Side-chain replacements in a minibinder against a Burkholderia RHS protein

The starting design is a 65-residue minibinder that lays four strands across the strands and neighbouring loops of its target, an RHS repeat-associated core domain-containing protein from the Burkholderia cepacia complex. All structures and outcomes described here are computed predictions, and none has been checked by experiment.

Target sequence, possibly a single domain: MTLDDAWRDQKAYRYDGSHQLIAIEHADGARSEYEYDALGRRVAKHHTRADGAQQTTLFMWDGDWMMQEVRTGRTSHEDRAVTYVPHPDHEGPLTRLADGQAWHYVTDHLGTPQELYDEQREVVWAADLSAYGRTARWLTRVVDNPIRFPGQYRDEESGLHYNRFRYYDPMMGRYVNKKIRST

Starting binder: MSKNKKFKLKKIKPVAEKYSGYEVKLRIEIYRHKDLFEVKVYRSIKKGDKEKKTFEIYTFEEIKR

Predicted complex (target, then binder):
Amino acid sequence: MTLDDAWRDQKAYRYDGSHQLIAIEHADGARSEYEYDALGRRVAKHHTRADGAQQTTLFMWDGDWMMQEVRTGRTSHEDRAVTYVPHPDHEGPLTRLADGQAWHYVTDHLGTPQELYDEQREVVWAADLSAYGRTARWLTRVVDNPIRFPGQYRDEESGLHYNRFRYYDPMMGRYVNKKIRST
Amino acid sequence: MSKNKKFKLKKIKPVAEKYSGYEVKLRIEIYRHKDLFEVKVYRSIKKGDKEKKTFEIYTFEEIKR
């Protein structure tokens, strides 16, 4: 049975029998669908734009760390992979690797990304967050960075933050699904 | 000095993912010497009879906090 409990912002959320978010119907007619592994980790996102264009993203995990996103296309030449290297000495990311290039994270003491620099040491990503955890302002976004607090990953199409088997809506300051018990 | 000499080794076990007809394997090796890193990425993506294997090497120096 699919649960639908969100009409604010004209989105509809659907859930499976384990209360995992499996679909979002967006106000513009776009649709996002999610698949999970046996451990409840998000492993695929299928996004269909309102014009019918489709995009699949695969997520590969090392424990609770998202090591790689792969955006697949209709042909193999359109595949794009981004690798997130964890810092060996503390929480949070060290680098973002893609297309032969490396981008460097600067984090706060909790491991939350503050800035992302290119190889010329120019800031290519930075954002202000509100007290409710939403992105209050983009300072610069030349490249994307989904990593937020440790264990939180922003979902581009919905603006929700994936966090340990749940999705957090930073606009409302709450989760849109129940936490999955870890027993 | 060889790129692989004196680096700390970390290997990520291959992960096979069979979602929506995809089978994915990933191996990442991280080598470190002081602030110098070498990261090797091995990826295989299969769907149906098509398979793409990718190998990438990144070398970079840590940016100070």
């Amino acid at each position: 049975m699919t649960l639908d409990d969100a009409w604010r912002d004209q989105k509809a959320y659907r859930y499976d029998g384990s209360h995992q978010l499996i679909a979002i119907e967006h106000a513009d007619g776009a649709r996002s669908e999610y698949e999970y592994d046996a451990l409840g980790r998000r492993v695929a996102k299928h996004h269909t734009r309102a014009d019918g264009a489709q995009q699949t993203t695969l997520f590969m995990w090392d424990g609770d760390w998202m090591m790689q996103e792969v955006r697949t296309g209709r042909t193999s030449h359109e595949d794009r992979a981004v690798t997130y290297v964890p810092h060996p000495d503390h929480e949070g990311p060290l680098t973002r690797l893609a297309d032969g290039q490396a981008w460097h994270y600067v984090t706060d003491h909790l491991g939350t990304p503050q800035e992302l620099y290119d190889e010329q040491r120019e800031v290519v990503w930075a954002a202000d967050l509100s007290a409710y955890g939403r992105t209050a302002r983009w300072l610069t976004r030349v490249v994307d960075n989904p990593i937020r607090f440790p264990g939180q990953y922003r979902d581009e199409e919905s603006g929700l933050h994936y966090n340990r088997f749940r999705y957090y809506d930073p606009m409302m300051g709450r989760y849109v699904n129940k936490k999955i018990r870890s027993t | 000095m060889s790129k692989n000499k004196k680096f700390k080794l970390k290997k990520i076990k291959p992960v096979a993912e069979k979602y929506s007809g995809y089978e994915v394997k990933l191996r990442i090796e991280i080598y470190r010497h002081k602030d110098l890193f070498e990261v090797k990425v091995y990826r295989s993506i299969k769907k149906g009879d098509k398979e793409k294997k990718t190998f990438e090497i990144y070398t970079f120096e840590e940016i100070k906090r």

The binder's Val24, Leu26 and Ile28 cover the target's Met60 and Met67, while its Phe37 and Phe60 meet around the target's Leu94. Among the polar links, binder Arg32 forms a salt bridge with target Asp89, and binder Arg43 and Glu62 hydrogen-bond to target Gln68 and His87, respectively. Each trial makes replacements in the working design, the best binder so far, and is compared with it.

1. With I12N and I45L, the modelled interface deteriorates. Binder Ile12 rests against target Asp62, whereas the polar asparagine only grazes that area, and Leu45 fails to keep isoleucine's contact with target Val70. The binder also shifts, so either replacement could be responsible.

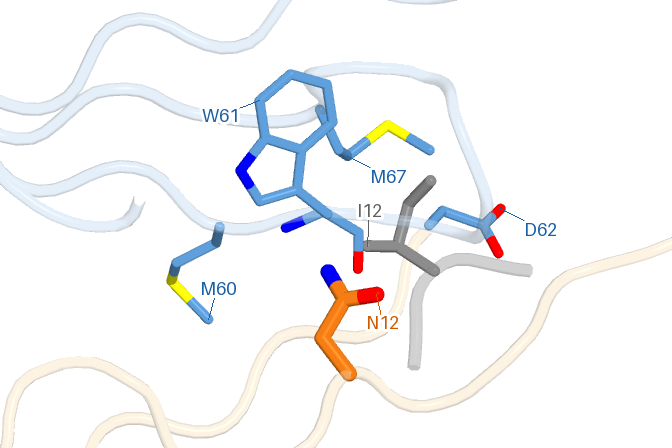
I12N near target Met60, Asp62 and Met67, with the old binder overlaid on the new pose, the old side chain gray, the new one orange and target residues blue. In every panel, a dashed line is a polar contact in that particular model; the discussion ignores those that don't recur across predictions.

2. Y58H and I63M are predicted to weaken binding. Histidine stays against target Leu97 but lacks tyrosine's hydrogen bond to the Gly100 backbone. Methionine reaches further, adding target Val106 and Tyr117, yet the binder moves and its Val39 and Phe60 leave target Leu97. These losses may outweigh the gain.

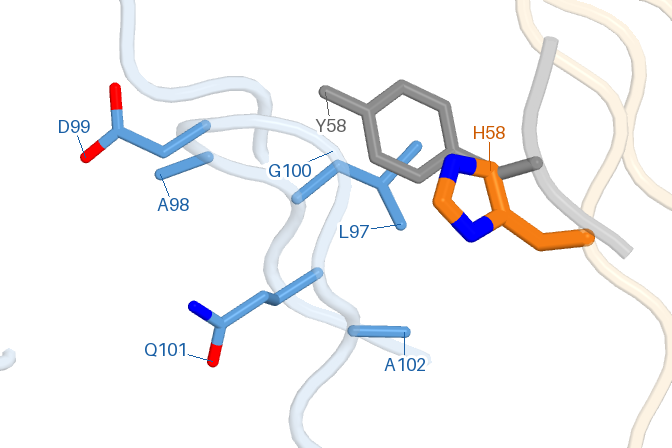
Y58H beside the target stretch from Leu97 to Ala102.

3. The pair V24W and F37V makes the modelled interface deteriorate sharply. Tryptophan spreads from target Met60 onto Leu58 and Val70, but the small Val37 gives up target Pro88 and scarcely reaches Leu94. The pose changes, perhaps because bulk is added in one place and removed in another.

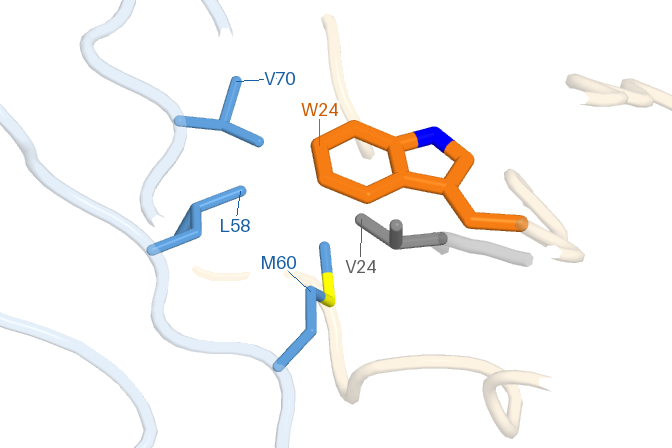
V24W with target Leu58, Met60 and Val70.

4. Predicted binding weakens with L26V and Y58N. The shorter Val26 trades target Met60 for Met67. Asparagine keeps only target Leu97 from the patch that tyrosine covers, and the binder's Arg43 loses its hydrogen bond to target Gln68. Reduced coverage at either site is a plausible cause.

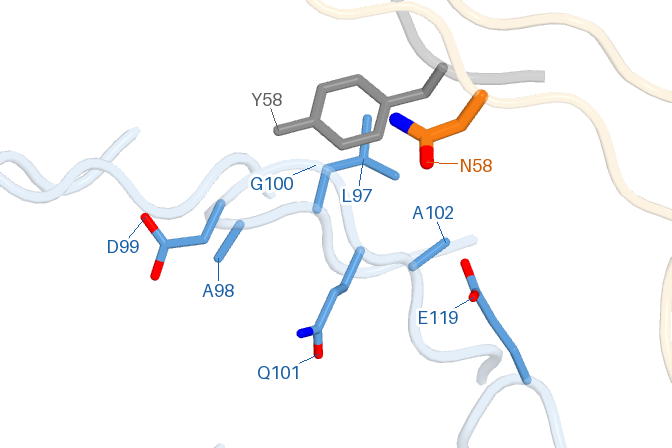
Y58N near target Leu97, Gly100, Gln101 and Ala102.

5. When L26R, F37G, R43K and E62P are combined, the modelled interface deteriorates severely, and the binder cannot be placed with confidence. New contacts therefore cannot be read. Chemically, the set puts a charge where leucine covers target Met60, strips the ring from target Pro88 and Leu94, and removes the carboxylate that bonds to target His87.

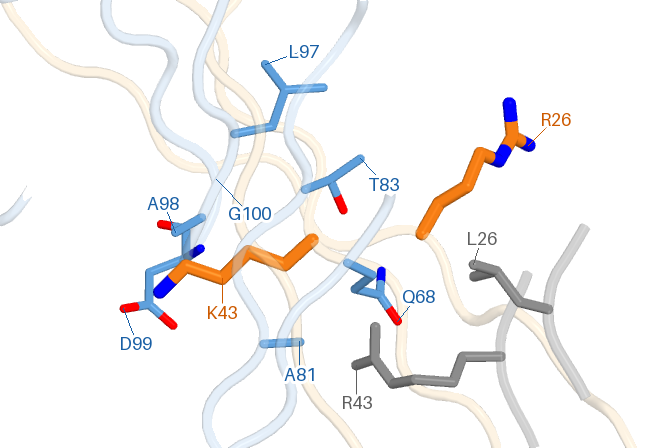
L26R and R43K overlaid on the earlier pose, near target Gln68, Ala81, Thr83 and Leu97.

6. I12L and I30A leave predicted binding essentially unchanged. Leu12 lies against target Met67 instead of Asp62, a natural partner for a nonpolar chain. Binder Ile30 only brushes target Val85 in this pose, so alanine probably forfeits little. The starting design remains the working design.

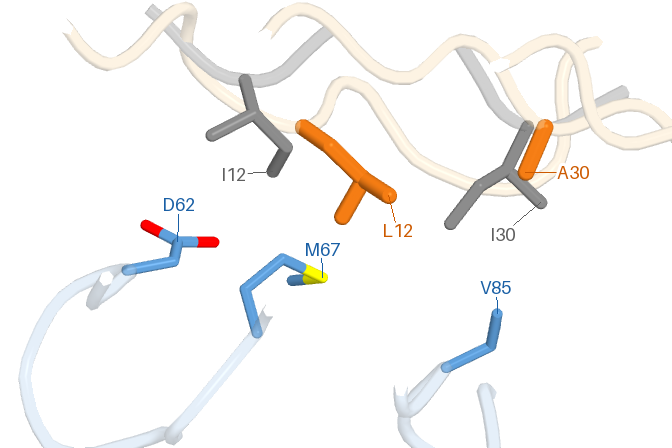
I12L and I30A with target Asp62, Met67 and Val85.

7. With E17L and E61Q, the modelled interface improves. Binder Glu17 hardly reaches the target, whereas leucine settles onto its Leu58 and Met60, a hydrophobic surface better suited to an uncharged chain. Position 61 stays marginal, making Leu17 the likelier contributor, although it is not tested alone. As the pose adjusts, binder Lys10 meets target Pro88 and binder Tyr19 hydrogen-bonds to target Glu35. Both replacements enter the working design.

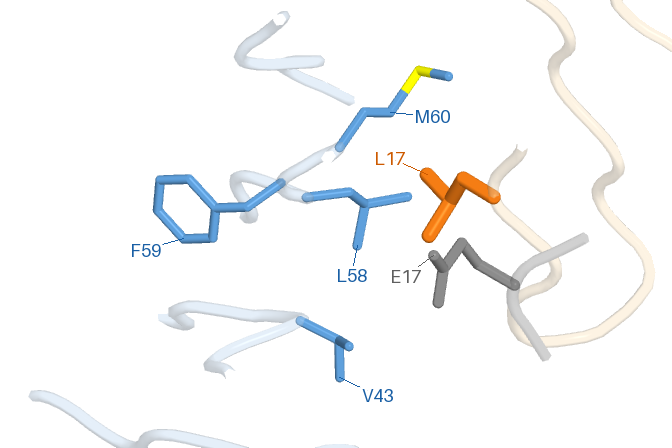
E17L beside target Val43, Leu58, Phe59 and Met60.

8. V15I and R43N make no appreciable difference to the modelled interface, and neither is kept. Isoleucine adds target Trp61 to valine's contacts with Met60, Asp62 and Met67. Asparagine preserves arginine's hydrogen bond to target Gln68 but not its salt bridge with Asp79. The changes may offset one another, or each may matter little.

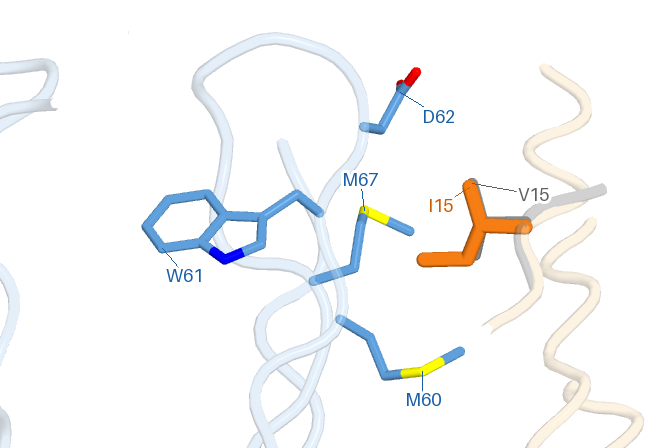
V15I against target Met60, Trp61, Asp62 and Met67.

9. R32H and F37L are predicted to weaken binding greatly, and no reliable pose emerges. In the working design, Arg32 pairs with target Asp89 and Phe37 lies on target Pro88 and Leu94. Histidine is shorter than arginine and mostly neutral, and leucine has no flat ring, so the pair plausibly loosens the hold on this loop.

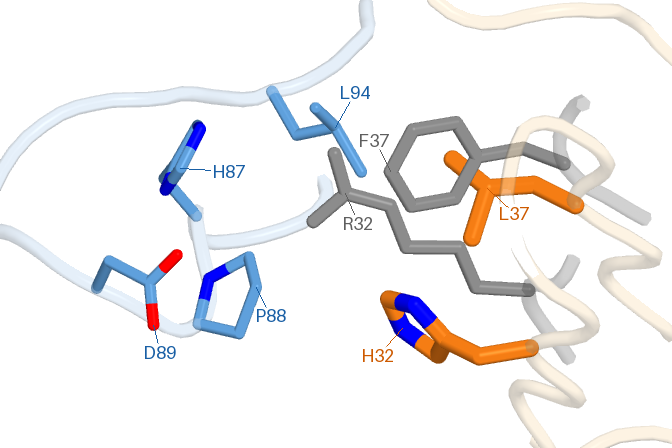
R32H and F37L near target His87, Pro88, Asp89 and Leu94.

10. The modelled interface deteriorates markedly with L26Y and I30T. Tyrosine hydrogen-bonds to the backbone of target Trp61 but abandons leucine's contacts with Met67 and Gln68. Threonine loses target Val85 and Pro88, which Ile30 covers in the working design. The binder shifts and its Val15 leaves target Met60, suggesting that the new bond comes at the expense of the surrounding fit.

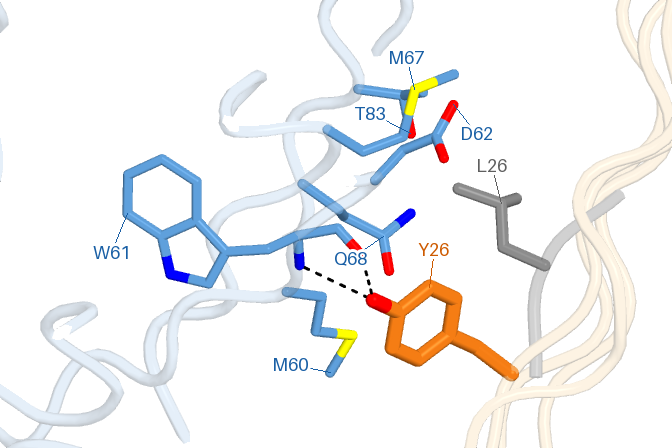
L26Y among target Met60, Trp61, Met67 and Gln68.

11. Together, K10E, Y22L, R32F and E62F bring a large drop in predicted binding. Glu10 still touches target Pro88, but Leu22 loses tyrosine's contacts with target Leu58 and Thr72. Phe32 exchanges the salt bridge to target Asp89 for contact with Pro88, and Phe62 cannot keep the hydrogen bond to target His87. The pose moves, and no single loss can be held responsible.

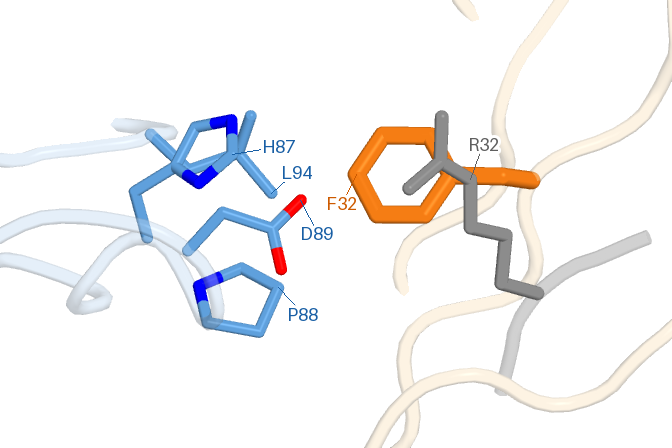
R32F beside target His87, Pro88, Asp89 and Leu94.

12. I12T and L26I cause the modelled interface to deteriorate. The smaller, more polar Thr12 retains target Met67 but loses Pro86. Ile26 touches target Met60 in place of Gln68, which hints that side-chain branching matters here even when size and hydrophobicity are conserved.

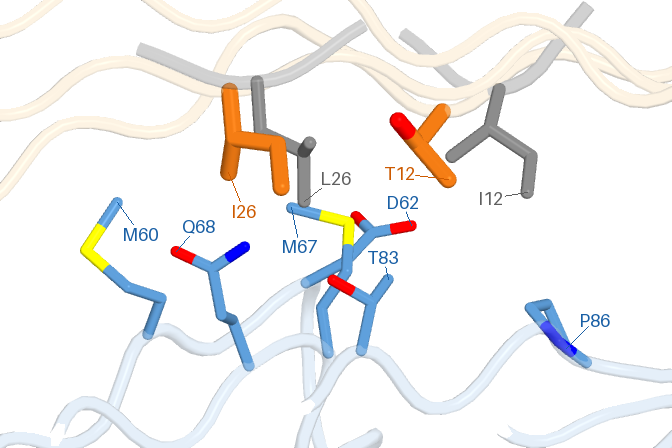
I12T and L26I near target Met60, Met67, Gln68 and Pro86.

13. Predicted binding is far weaker with L17P and E62K, and the binder's placement becomes uncertain. Proline removes the leucine that covers target Leu58 and Met60 and may distort the binder's first strand. Lysine reverses the charge of the side chain that bonds to target His87. Either could be disruptive.

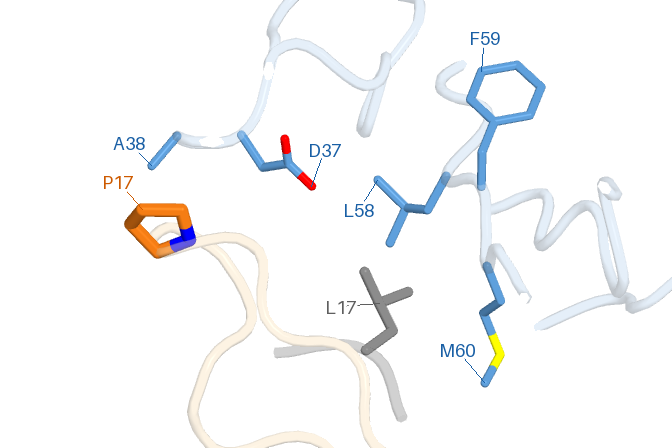
L17P overlaid on the earlier pose, near target Leu58, Phe59 and Met60.

14. Under L9V, I30Q, R32M and F37Y, the modelled interface deteriorates. Binder position 9 has no lasting contact before or after. Gln30 and Tyr37 both lose target Pro88, although the tyrosine ring retains Leu94, and the neutral Met32 gives up the salt bridge to target Asp89. A looser grip on this loop may explain the shifted pose.

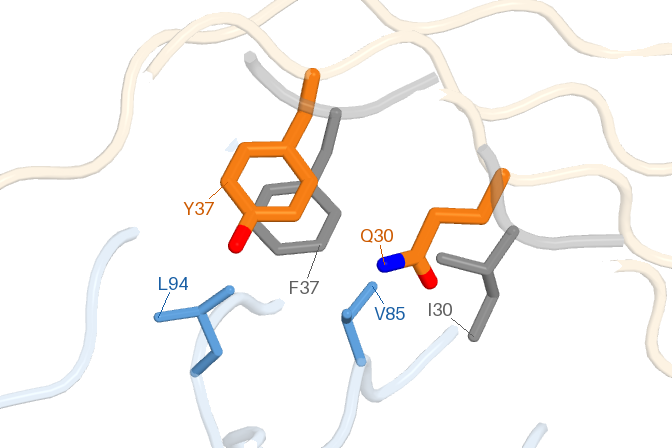
F37Y and I30Q near target Val85 and Leu94, with the old binder overlaid on the new pose.

15. F37L and F60W are predicted to weaken binding substantially. Leu37 loses target Pro88 and only skims Leu94, while Trp60 keeps target Thr95 and His104 but also leaves Leu94. The two phenylalanines appear to cover that leucine jointly, and neither substitute takes over the role.

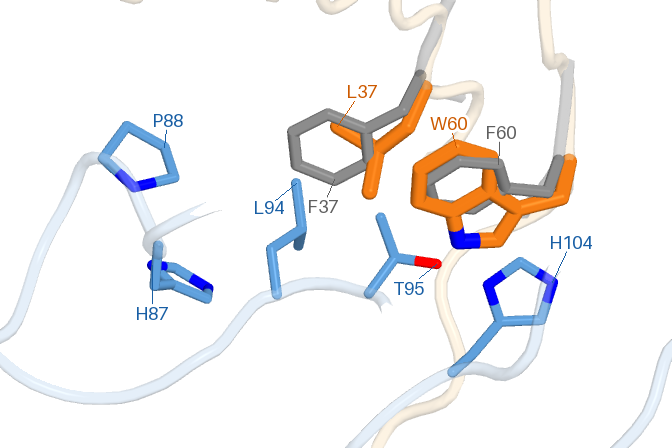
F37L and F60W around target Pro88, Leu94, Thr95 and His104.

16. With K10E and I63S, predicted binding weakens. Glu10 brings a negative charge close to target Asp89, where repulsion is likely. Serine is small and polar, and retains little of isoleucine's contact with target His104, Val106, Tyr117 and Arg121.

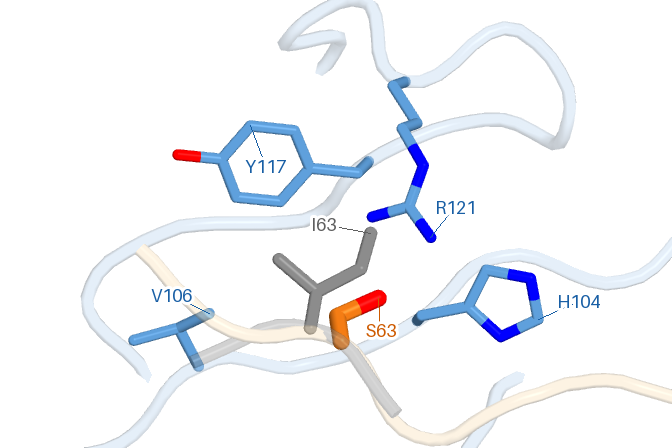
I63S facing target His104, Val106, Tyr117 and Arg121.

17. The set A16G, S20G, E56D and Y58H is predicted to strengthen binding. Local contacts do not explain this: binder positions 16, 20 and 56 engage the target little or not at all, and histidine keeps only target Leu97 from tyrosine's wider patch. Elsewhere, binder Tyr19 gains target His46, binder Tyr22 hydrogen-bonds to the backbone of target Gly73, and binder Leu26 regains target Met60. The glycines may let this region settle, but their effect is not isolated. All four replacements join the working design.

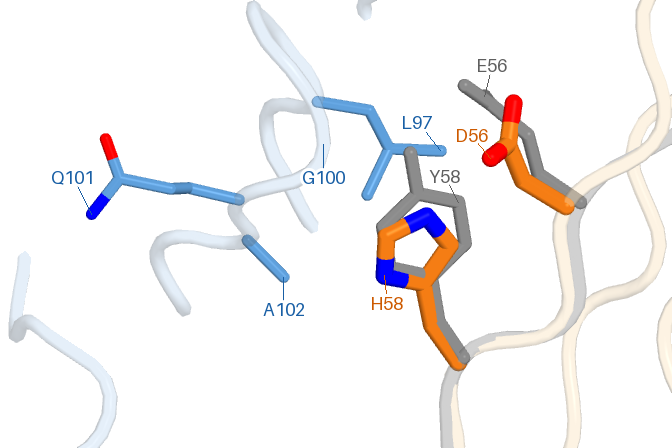
Y58H and E56D near target Leu97, Gly100, Gln101 and Ala102.

18. L26Y and E62D make the modelled interface deteriorate drastically, leaving no dependable pose. Tyrosine may be too bulky for leucine's place against target Met60 and Gln68, and aspartate, despite keeping glutamate's charge, may be too short to reach target His87.

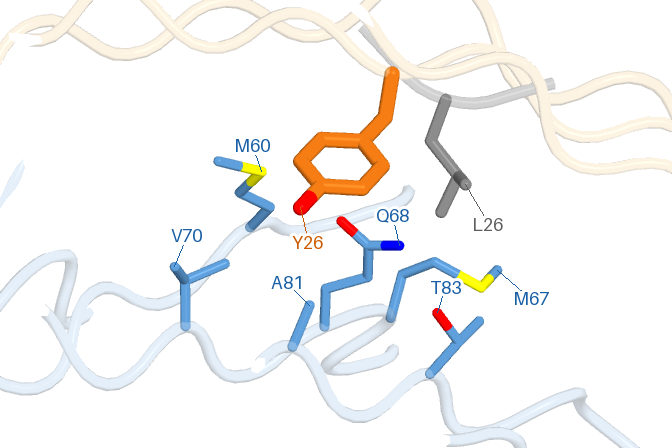
L26Y near target Met60, Met67, Gln68 and Val70.

The best design overall comes from trial 17. It carries A16G, E17L, S20G, E56D, Y58H and E61Q, has a confidently modelled interface, and is predicted to bind far better than the starting design.

Final binder: MSKNKKFKLKKIKPVGLKYGGYEVKLRIEIYRHKDLFEVKVYRSIKKGDKEKKTFDIHTFQEIKR

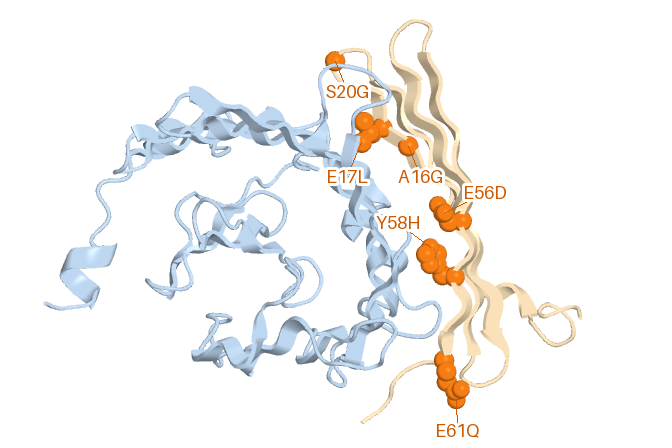
The whole final complex, with the target pale blue, the binder pale orange and side chains that differ from the start shown as orange spheres.

For this target, the predictions favor nonpolar cover of its Leu58, Met60 and Met67, supplied by the binder's Val15, Leu17, Val24, Leu26 and Ile28. They also favor phenylalanine at binder positions 37 and 60 around target Leu94, with Ile30 against target Val85 and Pro88 and Ile63 against the patch around target His104 and Val106. Every variant that replaces binder Leu26 or Phe37 fares worse, though always alongside other changes.

Around this core, the favored binder offers Lys10 and Arg32 to target Asp89, Glu62 to target His87, and Tyr19 and Tyr22 for both packing and hydrogen bonds. Binder position 43 can accommodate asparagine, which still bonds to target Gln68, and position 58 need not be tyrosine. The predictions argue against negative charge near target Asp89, small polar residues at binder positions 12 and 63, proline at 17, and larger rings at 24, 26 or 60, where added bulk appears to be a poor substitute for a close fit.